Mutating an antibody Fv against a plant transcription elongation factor 1 homolog

The starting design was an antibody Fv, modelled against transcription elongation factor 1 homolog from Mesangiospermae (possibly just one domain of it). Its heavy chain lay across the target's strands and made most of the contacts. Every structure and binding verdict here came from computation, with nothing measured.

Target: MSKLLVQPKLDTTFPCPFCNHRDSVDCFIDLKHNCAQVVCFIWQENFSTKAHPLTEPVDVYAEWIDACVAVNNQLDDDAV

Starting design: VH: EVQLVQSGAEVKKPGESLRISCKGSGYTNYPQTIEWVRQMPGKGLEWMGDIVPEFDSSTYSPSFQGHVTISADKSISTAYLQWSSLKASDTAMYYCARTIIIRGELIDYWGQGTLVTVSS VL: DIVMTQTPLSLPVTPGEPASISCKSSQSLYDSYYDRNYLTWYLQKPGQSPQLLIYWASNRASGVPDRFSGSGSGTDFTLKISRVEAEDVGVYYCQNDLADVPTFGQGTKLEIK

A model of the two together, with the target as the first chain:
């Protein structure tokens, strides 16, 4: 059941935070293994996290965006 | 291209241990759930279990729980299927498989199979 | 475990004629959140590894000829070949892709008679 699904029913591919293409992120949620991943299929950037029965694709994507913001803030803080 | 290359055929005796491998090449940044499938001589396909190497998380069919061990080494893109004590009934072809989804389209990859023969 | 039952188990077909294979699951394979039936069809040609034909009950995999079609929902699924060719010989399997244990059907051996 690792093949359980990337997309909610709506028009809901997610934009990649590293490129201009808004339909470039796939999400995978595997409740059998309690894990999730989002992947930009253009740049092959990805993010993996734990999942639970209430986890939705948008939650995983939001975690990814938050992680990207945190890294960018650290890089900005280190730059003078 | 993505490929799954399995280790070579094995001839073993009952009670011996064995580990066979499934090495992925090409695209490795997609979800890396690797599945193992048994096909006994002249019989159908049987799902044995799977592993997500990123989280070292494996699951097993009840028919195989406790009889085999599925493991992986993420650093070399390789999954393993292992027996601590082979039985004659373990004689079969063993396949690994992986599925990815790109832009909503499902693509599968299968290894070439590893024939395991267990006889006295 | 979800039991997958295929009929027939043996299917001799004259080239150019249609073929139809039934697959029934002991539980529904429909997921209302994704509006999908998680039923997969494979072909294993003689001496080869299995290959994907149909996923999510009705979606043809890349490179699969359009003479292959899948249909059905819930517990009843069908694979159809509109005109059988010699290269279609092999064993066809359905698989439940919904449950934690994704069980296969017994297989249907398609042969040219």
């Amino acid at each position: 059941m690792s093949k359980l699904l990337v997309q909610p029913k709506l028009d809901t591919t997610f934009p990649c935070p590293f490129c201009n293409h808004r339909d470039s992120v796939d999400c995978f949620i595997d409740l059998k293994h309690n894990c999730a991943q989002v992947v930009c299929f253009i740049w092959q950037e990805n993010f993996s996290t734990k999942a639970h029965p209430l986890t939705e694709p948008v939650d995983v994507y939001a975690e990814w965006i938050d992680a990207c913001v945190a890294v960018n803030n650290q890089l900005d803080d280190d730059a003078v | 291209e993505v490929q799954l290359v399995q280790s070579g055929a094995e001839v073993k005796k009952p009670g011996e241990s064995l580990r066979i491998s499934c090495k992925g090449s090409g695209y490795t940044n997609y979800p890396q759930t690797i599945e193992w499938v048994r096909q006994m001589p002249g019989k159908g396909l049987e799902w044995m279990g799977d592993i997500v190497p990123e989280f070292d998380s494996s699951t097993y069919s009840p028919s195989f729980q406790g009889h085999v061990t599925i493991s992986a080494d993420k650093s070399i893109s390789t999954a393993y299927l292992q027996w601590s004590s082979l039985k004659a009934s373990d004689t079969a072809m063993y396949y690994c498989a992986r599925t990815i989804i790109i832009r909503g389209e499902l693509i599968d990859y299968w290894g070439q199979g590893t024939l395991v023969t267990v006889s006295s | 475990d979800i039991v997958m039952t295929q009929t027939p188990l043996s299917l001799p077909v004259t080239p150019g004629e249609p073929a139809s294979i039934s697959c029934k699951s002991s539980q529904s394979l429909y997921d209302s959140y994704y509006d999908r039936n998680y039923l997969t069809w494979y072909l294993q040609k003689p001496g080869q590894s299995p290959q994907l034909l149909i996923y999510w009950a009705s979606n043809r995999a890349s490179g699969v000829p359009d003479r292959f079609s899948g249909s059905g929902s819930g517990t009843d699924f069908t694979l159809k070949i509109s005109r059988v060719e010699a290269e279609d010989v092999g064993v066809y399997y359905c698989q439940n892709d919904l449950a934690d244990v994704p069980t296969f059907g017994q297989g249907t051996k398609l042969e040219i008679k």

Numbering is sequential along each chain. Heavy CDR-H1 covered the target's Phe28, Gln37, Val39, Phe41 and Gln44. CDR-H2 gathered around target Lys32, His33 and Cys35, while CDR-H3 and the light chain reached the N-terminal loop. Each mutant was compared with the parent sequence, meaning the best design up to that point.

Heavy Y30D replaced a tyrosine resting on target Phe28, Val39 and Phe41. In the prediction, it appeared inconsequential for binding. The aspartate only grazed target Asn46, and heavy Asn29 let go of target Gln44, while light Asp97 gained a backbone hydrogen bond to target Lys3. The ring was apparently dispensable.

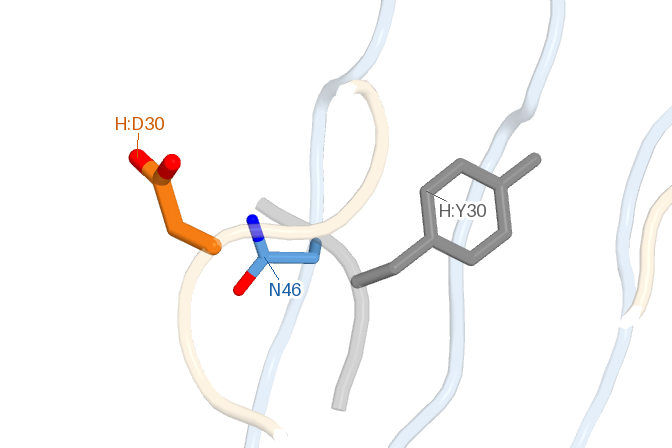
Heavy Y30D near target Asn46, with the old binder laid onto the new pose, the old side chain gray, the new one orange and target residues blue. These views use one predicted model apiece and draw its polar contacts as dashes; a bond that most other predictions lack is treated as absent in the text.

Heavy Y30V put a small hydrophobic residue in place of the same ring. Predicted target binding was preserved. Valine hardly reached target Gln37 and Val39, again suggesting that the tyrosine contributed less than its contacts implied.

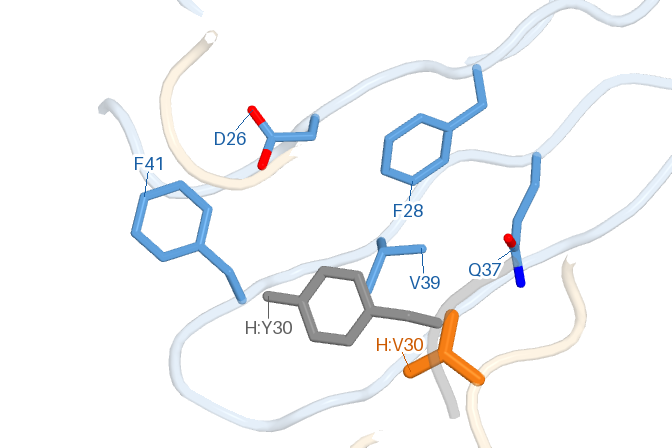
Heavy Y30V with target Phe28, Gln37, Val39 and Phe41.

Heavy F55L, heavy I102L and light Y34F came together. Phe55 had covered target Cys35, Ser48 and Thr49, Ile102 had brushed target Asp26 and Phe41, and Tyr34 had touched target Leu5. Modelled binding was impaired. Leu55 kept only Cys35, Leu102 settled against Phe41, and Phe34 moved to target Val6. Reduced coverage at heavy 55 was a plausible cause, but no mutation was isolated.

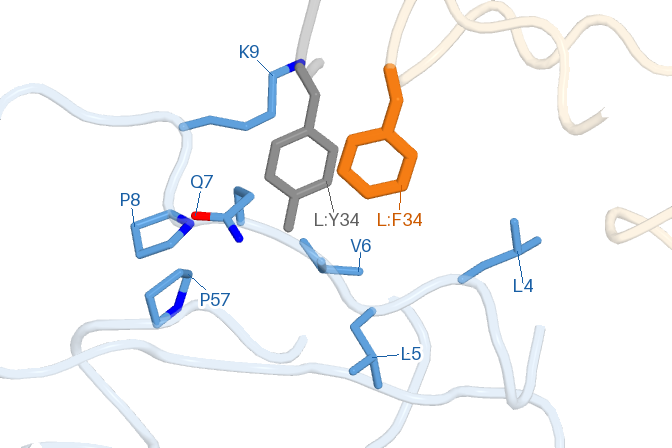
Light Y34F beside the target stretch from Leu4 to Lys9.

Heavy N29S shortened an asparagine that lay against target Gln44 and hydrogen-bonded to its backbone. The mutation seemed to help predicted binding and became the parent sequence. Serine kept those interactions, touched target Asn46, and bonded through its own backbone to target Gln37. A smaller side chain may have let the loop sit closer to the strand.

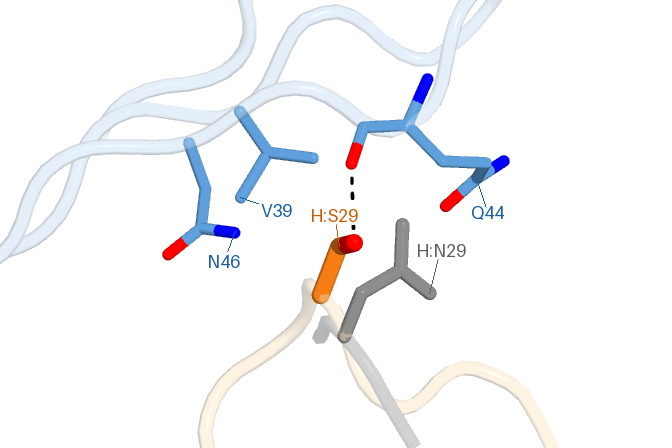
Heavy N29S with target Val39, Gln44 and Asn46.

Heavy P31M removed a proline touching target Leu5, Phe28 and Gln37. For computed binding, it was neutral and was not kept. Methionine lay against target Cys35 and Gln37 and made a backbone hydrogen bond to the latter. That gain may have been offset by leaving Leu5 and Phe28.

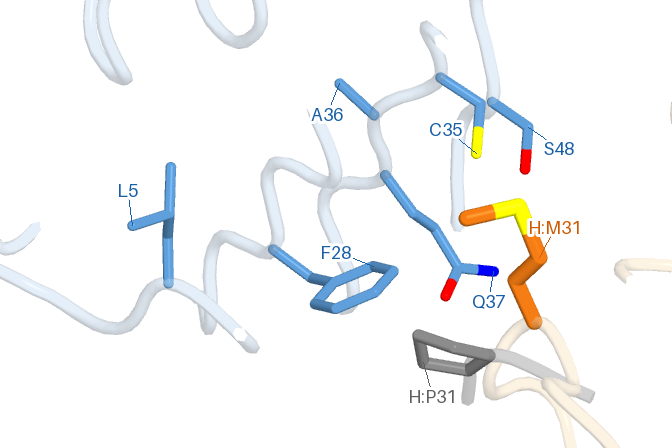
Heavy P31M among target Leu5, Phe28, Cys35 and Gln37.

Light D35Q neutralized an aspartate that formed a salt bridge with target Lys9. It appeared to make no real difference to predicted binding. Glutamine found no lasting partner, although the heavy chain picked up target Met1 and Leu4. Salt bridges to flexible loops often contribute little, which may have applied here.

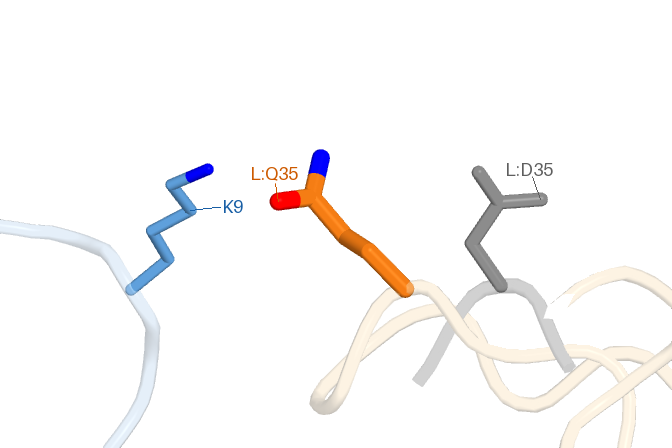
Light D35Q with target Lys9.

The next mutant combined heavy S29P, Y30L and I34L. Ser29 had engaged target Gln37, Gln44 and Asn46. Tyr30 had hydrogen-bonded to target Asp26 and covered Phe28, Val39 and Phe41, while Ile34 had no stable contact. Predicted target binding diminished. Pro29 and Leu30 only skimmed the surface, and Leu34 stayed out of contact. CDR-H1 seemed to have loosened, though no single mutation could be blamed.

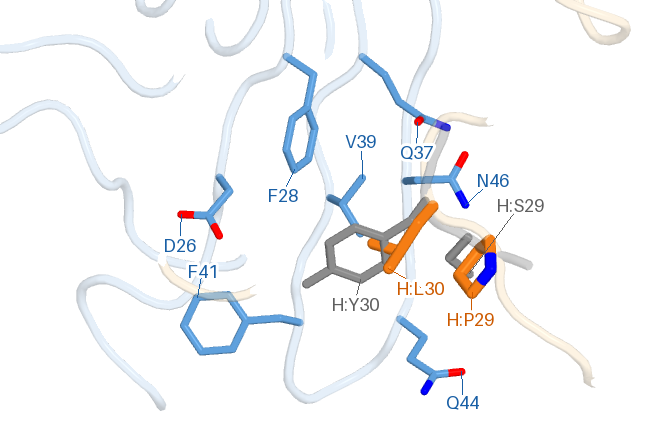
Heavy S29P and Y30L with target Phe28, Gln37, Val39, Phe41 and Gln44.

Heavy S29P was then combined with heavy P31M and Q32E. Ser29 had the contacts just described, Pro31 touched target Leu5, Phe28 and Gln37, and Gln32 had no steady partner. Modelled binding improved, and all three entered the parent sequence. Pro29 lay against target Val39 and Gln44, with backbone hydrogen bonds to Gln37 and Asn46. Met31 touched target Cys35 and also bonded to Gln37 through its backbone, while Glu32 made no lasting contact. Moving the proline may have suited the loop to the strand, but the credit belonged to the combination.

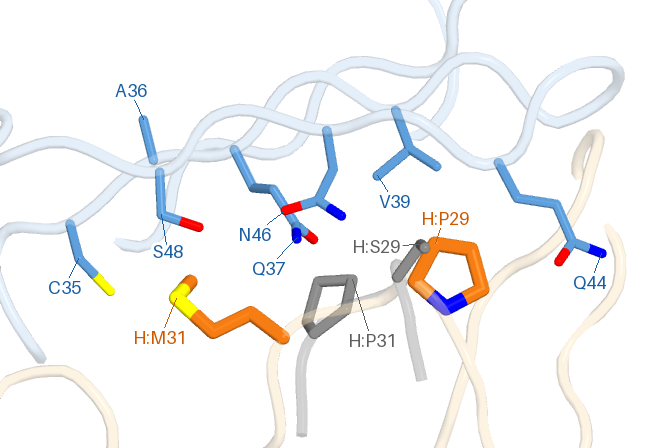
Heavy S29P and P31M with target Cys35, Gln37, Val39, Gln44 and Asn46.

Heavy D50Y replaced an aspartate that formed a salt bridge with target Lys32 and a hydrogen bond with His33. It seemed to hurt predicted binding severely. No reliable docking arrangement emerged, so there were no new contacts to read. A bulky, uncharged ring probably could not substitute for a short carboxylate here.

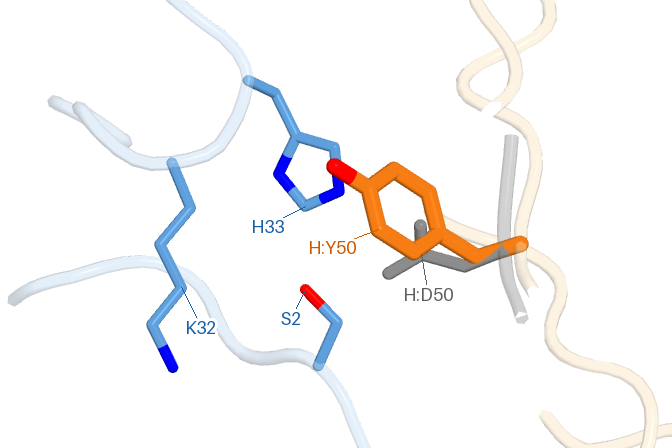
Heavy D50Y with target Ser2, Lys32 and His33.

Heavy P29N restored the original asparagine where proline touched target Val39 and Gln44 and bonded to Gln37 and Asn46. For computed binding, this was detrimental. Asparagine kept the backbone bond to Gln37 but lost the one to Asn46, along with the Val39 contact. Having now trailed both serine and proline, it looked like a poor fit for a site favoring compact residues.

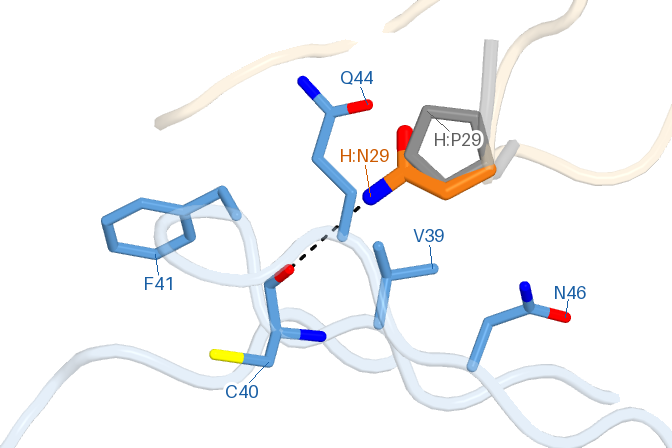
Heavy P29N with target Val39, Gln44 and Asn46.

Heavy R103V replaced an arginine that touched target Phe41 and bonded through its backbone to Asp26. The mutation appeared inconsequential for modelled binding. Valine kept the Phe41 contact without the hydrogen bond, so the positive charge was probably unnecessary.

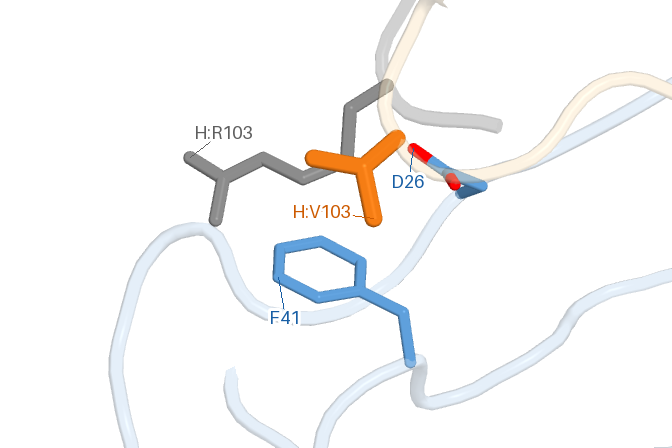
Heavy R103V with target Asp26 and Phe41.

Another mutant carried heavy Y30D, heavy D50E and light Y38F. Tyr30 had contacted target Asp26, Phe28 and Val39, Asp50 had held target Lys32 and His33, and Tyr38 had touched target Lys3. Predicted target binding diminished sharply, and the complex could not be placed with confidence. Since Y30D had been tolerated earlier and position 50 had been sensitive, the longer glutamate was a reasonable suspect, though it was never tested alone.

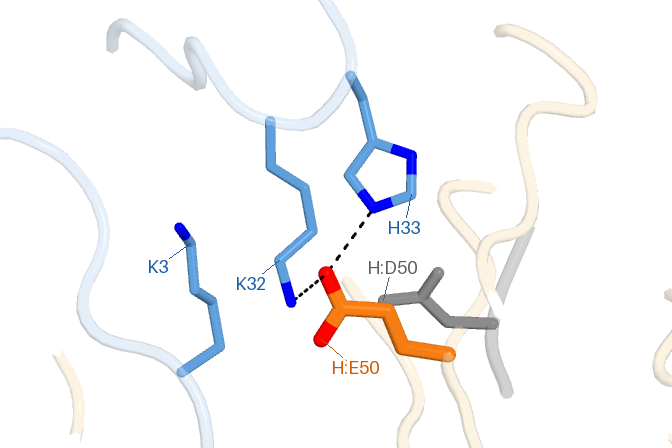
Heavy D50E with target Lys3, Lys32 and His33.

Heavy Y30L was next tried by itself, replacing the tyrosine at target Asp26, Phe28 and Val39. Modelled binding improved, making this the parent sequence. Leucine nestled against target Phe28 and Phe41, and the pose shifted. Heavy Thr99 and Leu106 gained target Lys3, and light Asp31 gained target Leu4. Leucine may have reached the phenylalanines better than valine or aspartate had, while allowing a fit that tyrosine did not. Its earlier, looser placement had been in a loop with different neighbors.

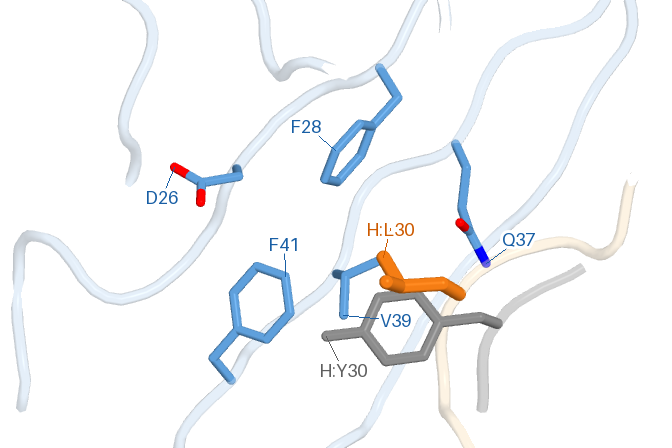
Heavy Y30L with target Asp26, Phe28, Val39 and Phe41.

Heavy V52I added one carbon to a valine resting against target His33. This seemed to hurt predicted binding greatly. Isoleucine still touched His33, and the only contact lost elsewhere was between light Asp31 and target Leu4. Crowding was possible, but the contacts did not explain so large a drop.

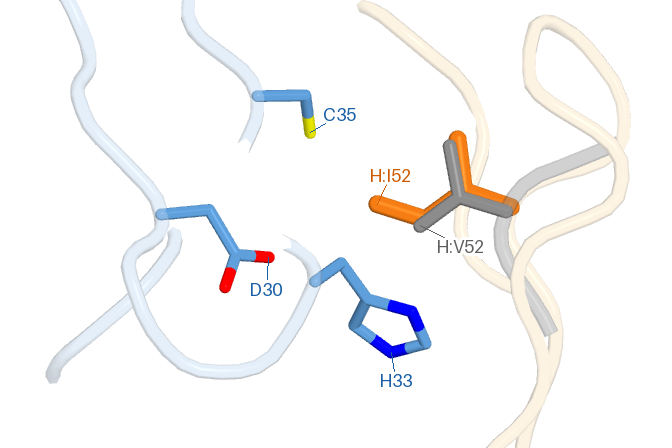
Heavy V52I with target Asp30, His33 and Cys35.

Heavy L30Y, heavy L106G and light D97E were made together. Leu30 had touched target Phe28 and Phe41, and Leu106 target Lys3. Asp97 had a salt bridge to Lys3 and backbone hydrogen bonds with target Ser2 and Lys3. For computed binding, the set was detrimental. The pose shifted, Tyr30 traded Phe41 for Val39, and Gly106 lost contact. Glu97 kept the salt bridge but not the backbone bonds, and heavy Glu35 released target Met1. Undoing Y30L and loosening the target's N-terminus could both have contributed.

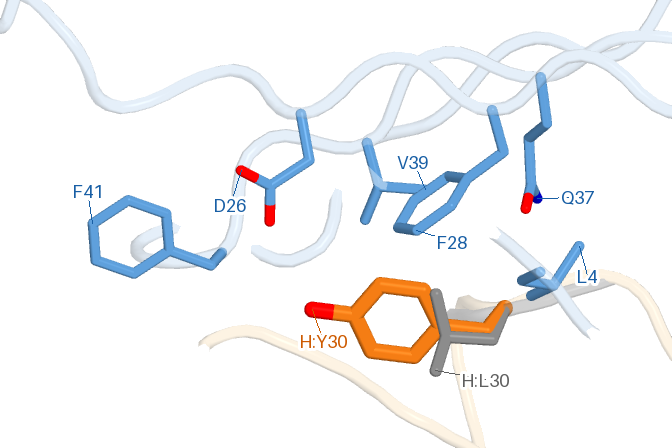
Heavy L30Y with target Phe28, Val39 and Phe41.

Light Y33R replaced a tyrosine lying against target Lys9 and Leu10 and hydrogen-bonding to the Leu10 backbone. It appeared detrimental to predicted binding. Arginine made no stable contact, and a new salt bridge from heavy Arg103 to target Asp26 did not compensate. The ring had probably provided useful packing, whereas a positive charge near Lys9 may have been repelled.

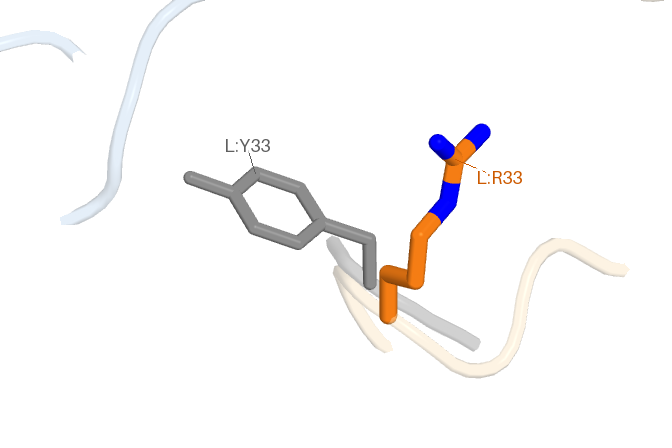
Light Y33R, with the old binder laid onto the new pose and no target residue close enough to draw.

Heavy M31L, heavy T99V and light D100W formed another mutant. Met31 had touched target Cys35 and Gln37, Thr99 target Met1, Lys3 and Val6, and Asp100 target Lys32. Predicted target binding was preserved, and the parent sequence stayed. Leu31 lost its packing against Gln37, Val99 lost Val6, and Trp100 added target Leu31. The backbone bonds from heavy 31 to Gln37 and light 100 to Lys32 survived, which may explain the tolerance, though opposing effects could have cancelled.

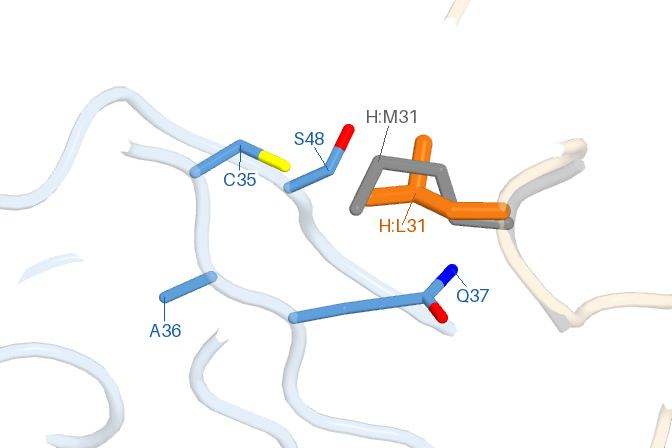
Heavy M31L with target Cys35, Gln37 and Ser48.

Heavy P29A removed the ring touching target Val39 and Gln44. Modelled binding was about the same. Alanine kept Gln44 and the backbone bond to target Gln37, while the Val39 contact and heavy Ser57's hydrogen bonds to target His33 disappeared. Compactness seemed to matter more here than proline's rigidity.

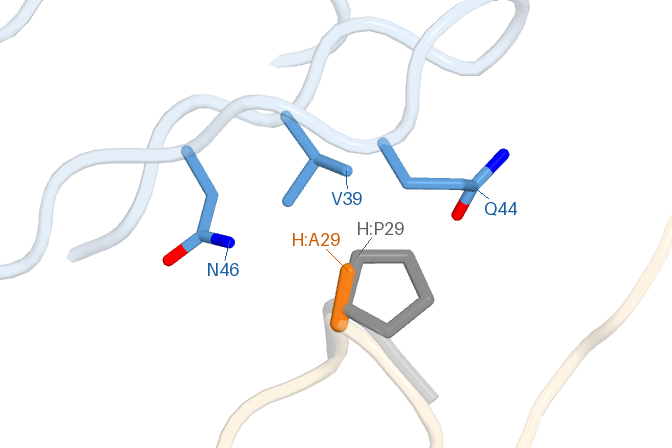
Heavy P29A with target Val39, Gln44 and Asn46.

The best design overall was the parent sequence established by heavy Y30L alone. It differed from the start by heavy N29P, Y30L, P31M and Q32E, all in CDR-H1, and was predicted to bind far better, with a confidently modelled interface.

Final design: VH: EVQLVQSGAEVKKPGESLRISCKGSGYTPLMETIEWVRQMPGKGLEWMGDIVPEFDSSTYSPSFQGHVTISADKSISTAYLQWSSLKASDTAMYYCARTIIIRGELIDYWGQGTLVTVSS VL: DIVMTQTPLSLPVTPGEPASISCKSSQSLYDSYYDRNYLTWYLQKPGQSPQLLIYWASNRASGVPDRFSGSGSGTDFTLKISRVEAEDVGVYYCQNDLADVPTFGQGTKLEIK

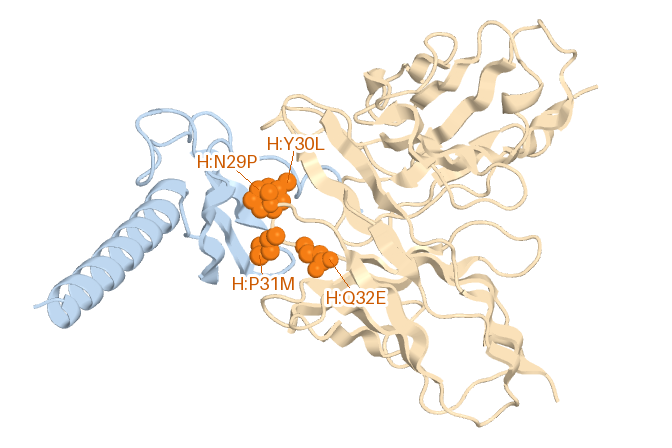
The whole final complex, with the target pale blue, the binder pale orange and side chains that differ from the start as orange spheres.

Along the target's strands, the predictions favored a compact residue at heavy 29 (proline or alanine, rather than asparagine), leucine at heavy 30 against target Phe28 and Phe41, and methionine or possibly leucine at heavy 31, with its backbone bonded to target Gln37. Around target Lys32 and His33, they favored a short acid at heavy 50 and valine at heavy 52. Every mutant that enlarged either residue fared far worse.

At the target's N-terminal loop, the predictions favored tyrosine over arginine at light 33. Support for keeping heavy Phe55, heavy Leu106 and light Asp97 was weaker, since it came only from combined mutations. The charges at light 35 and heavy 103 looked expendable, so the computed preferences pointed mainly to a well-fitted CDR-H1 and an undisturbed hold on target Lys32 and His33.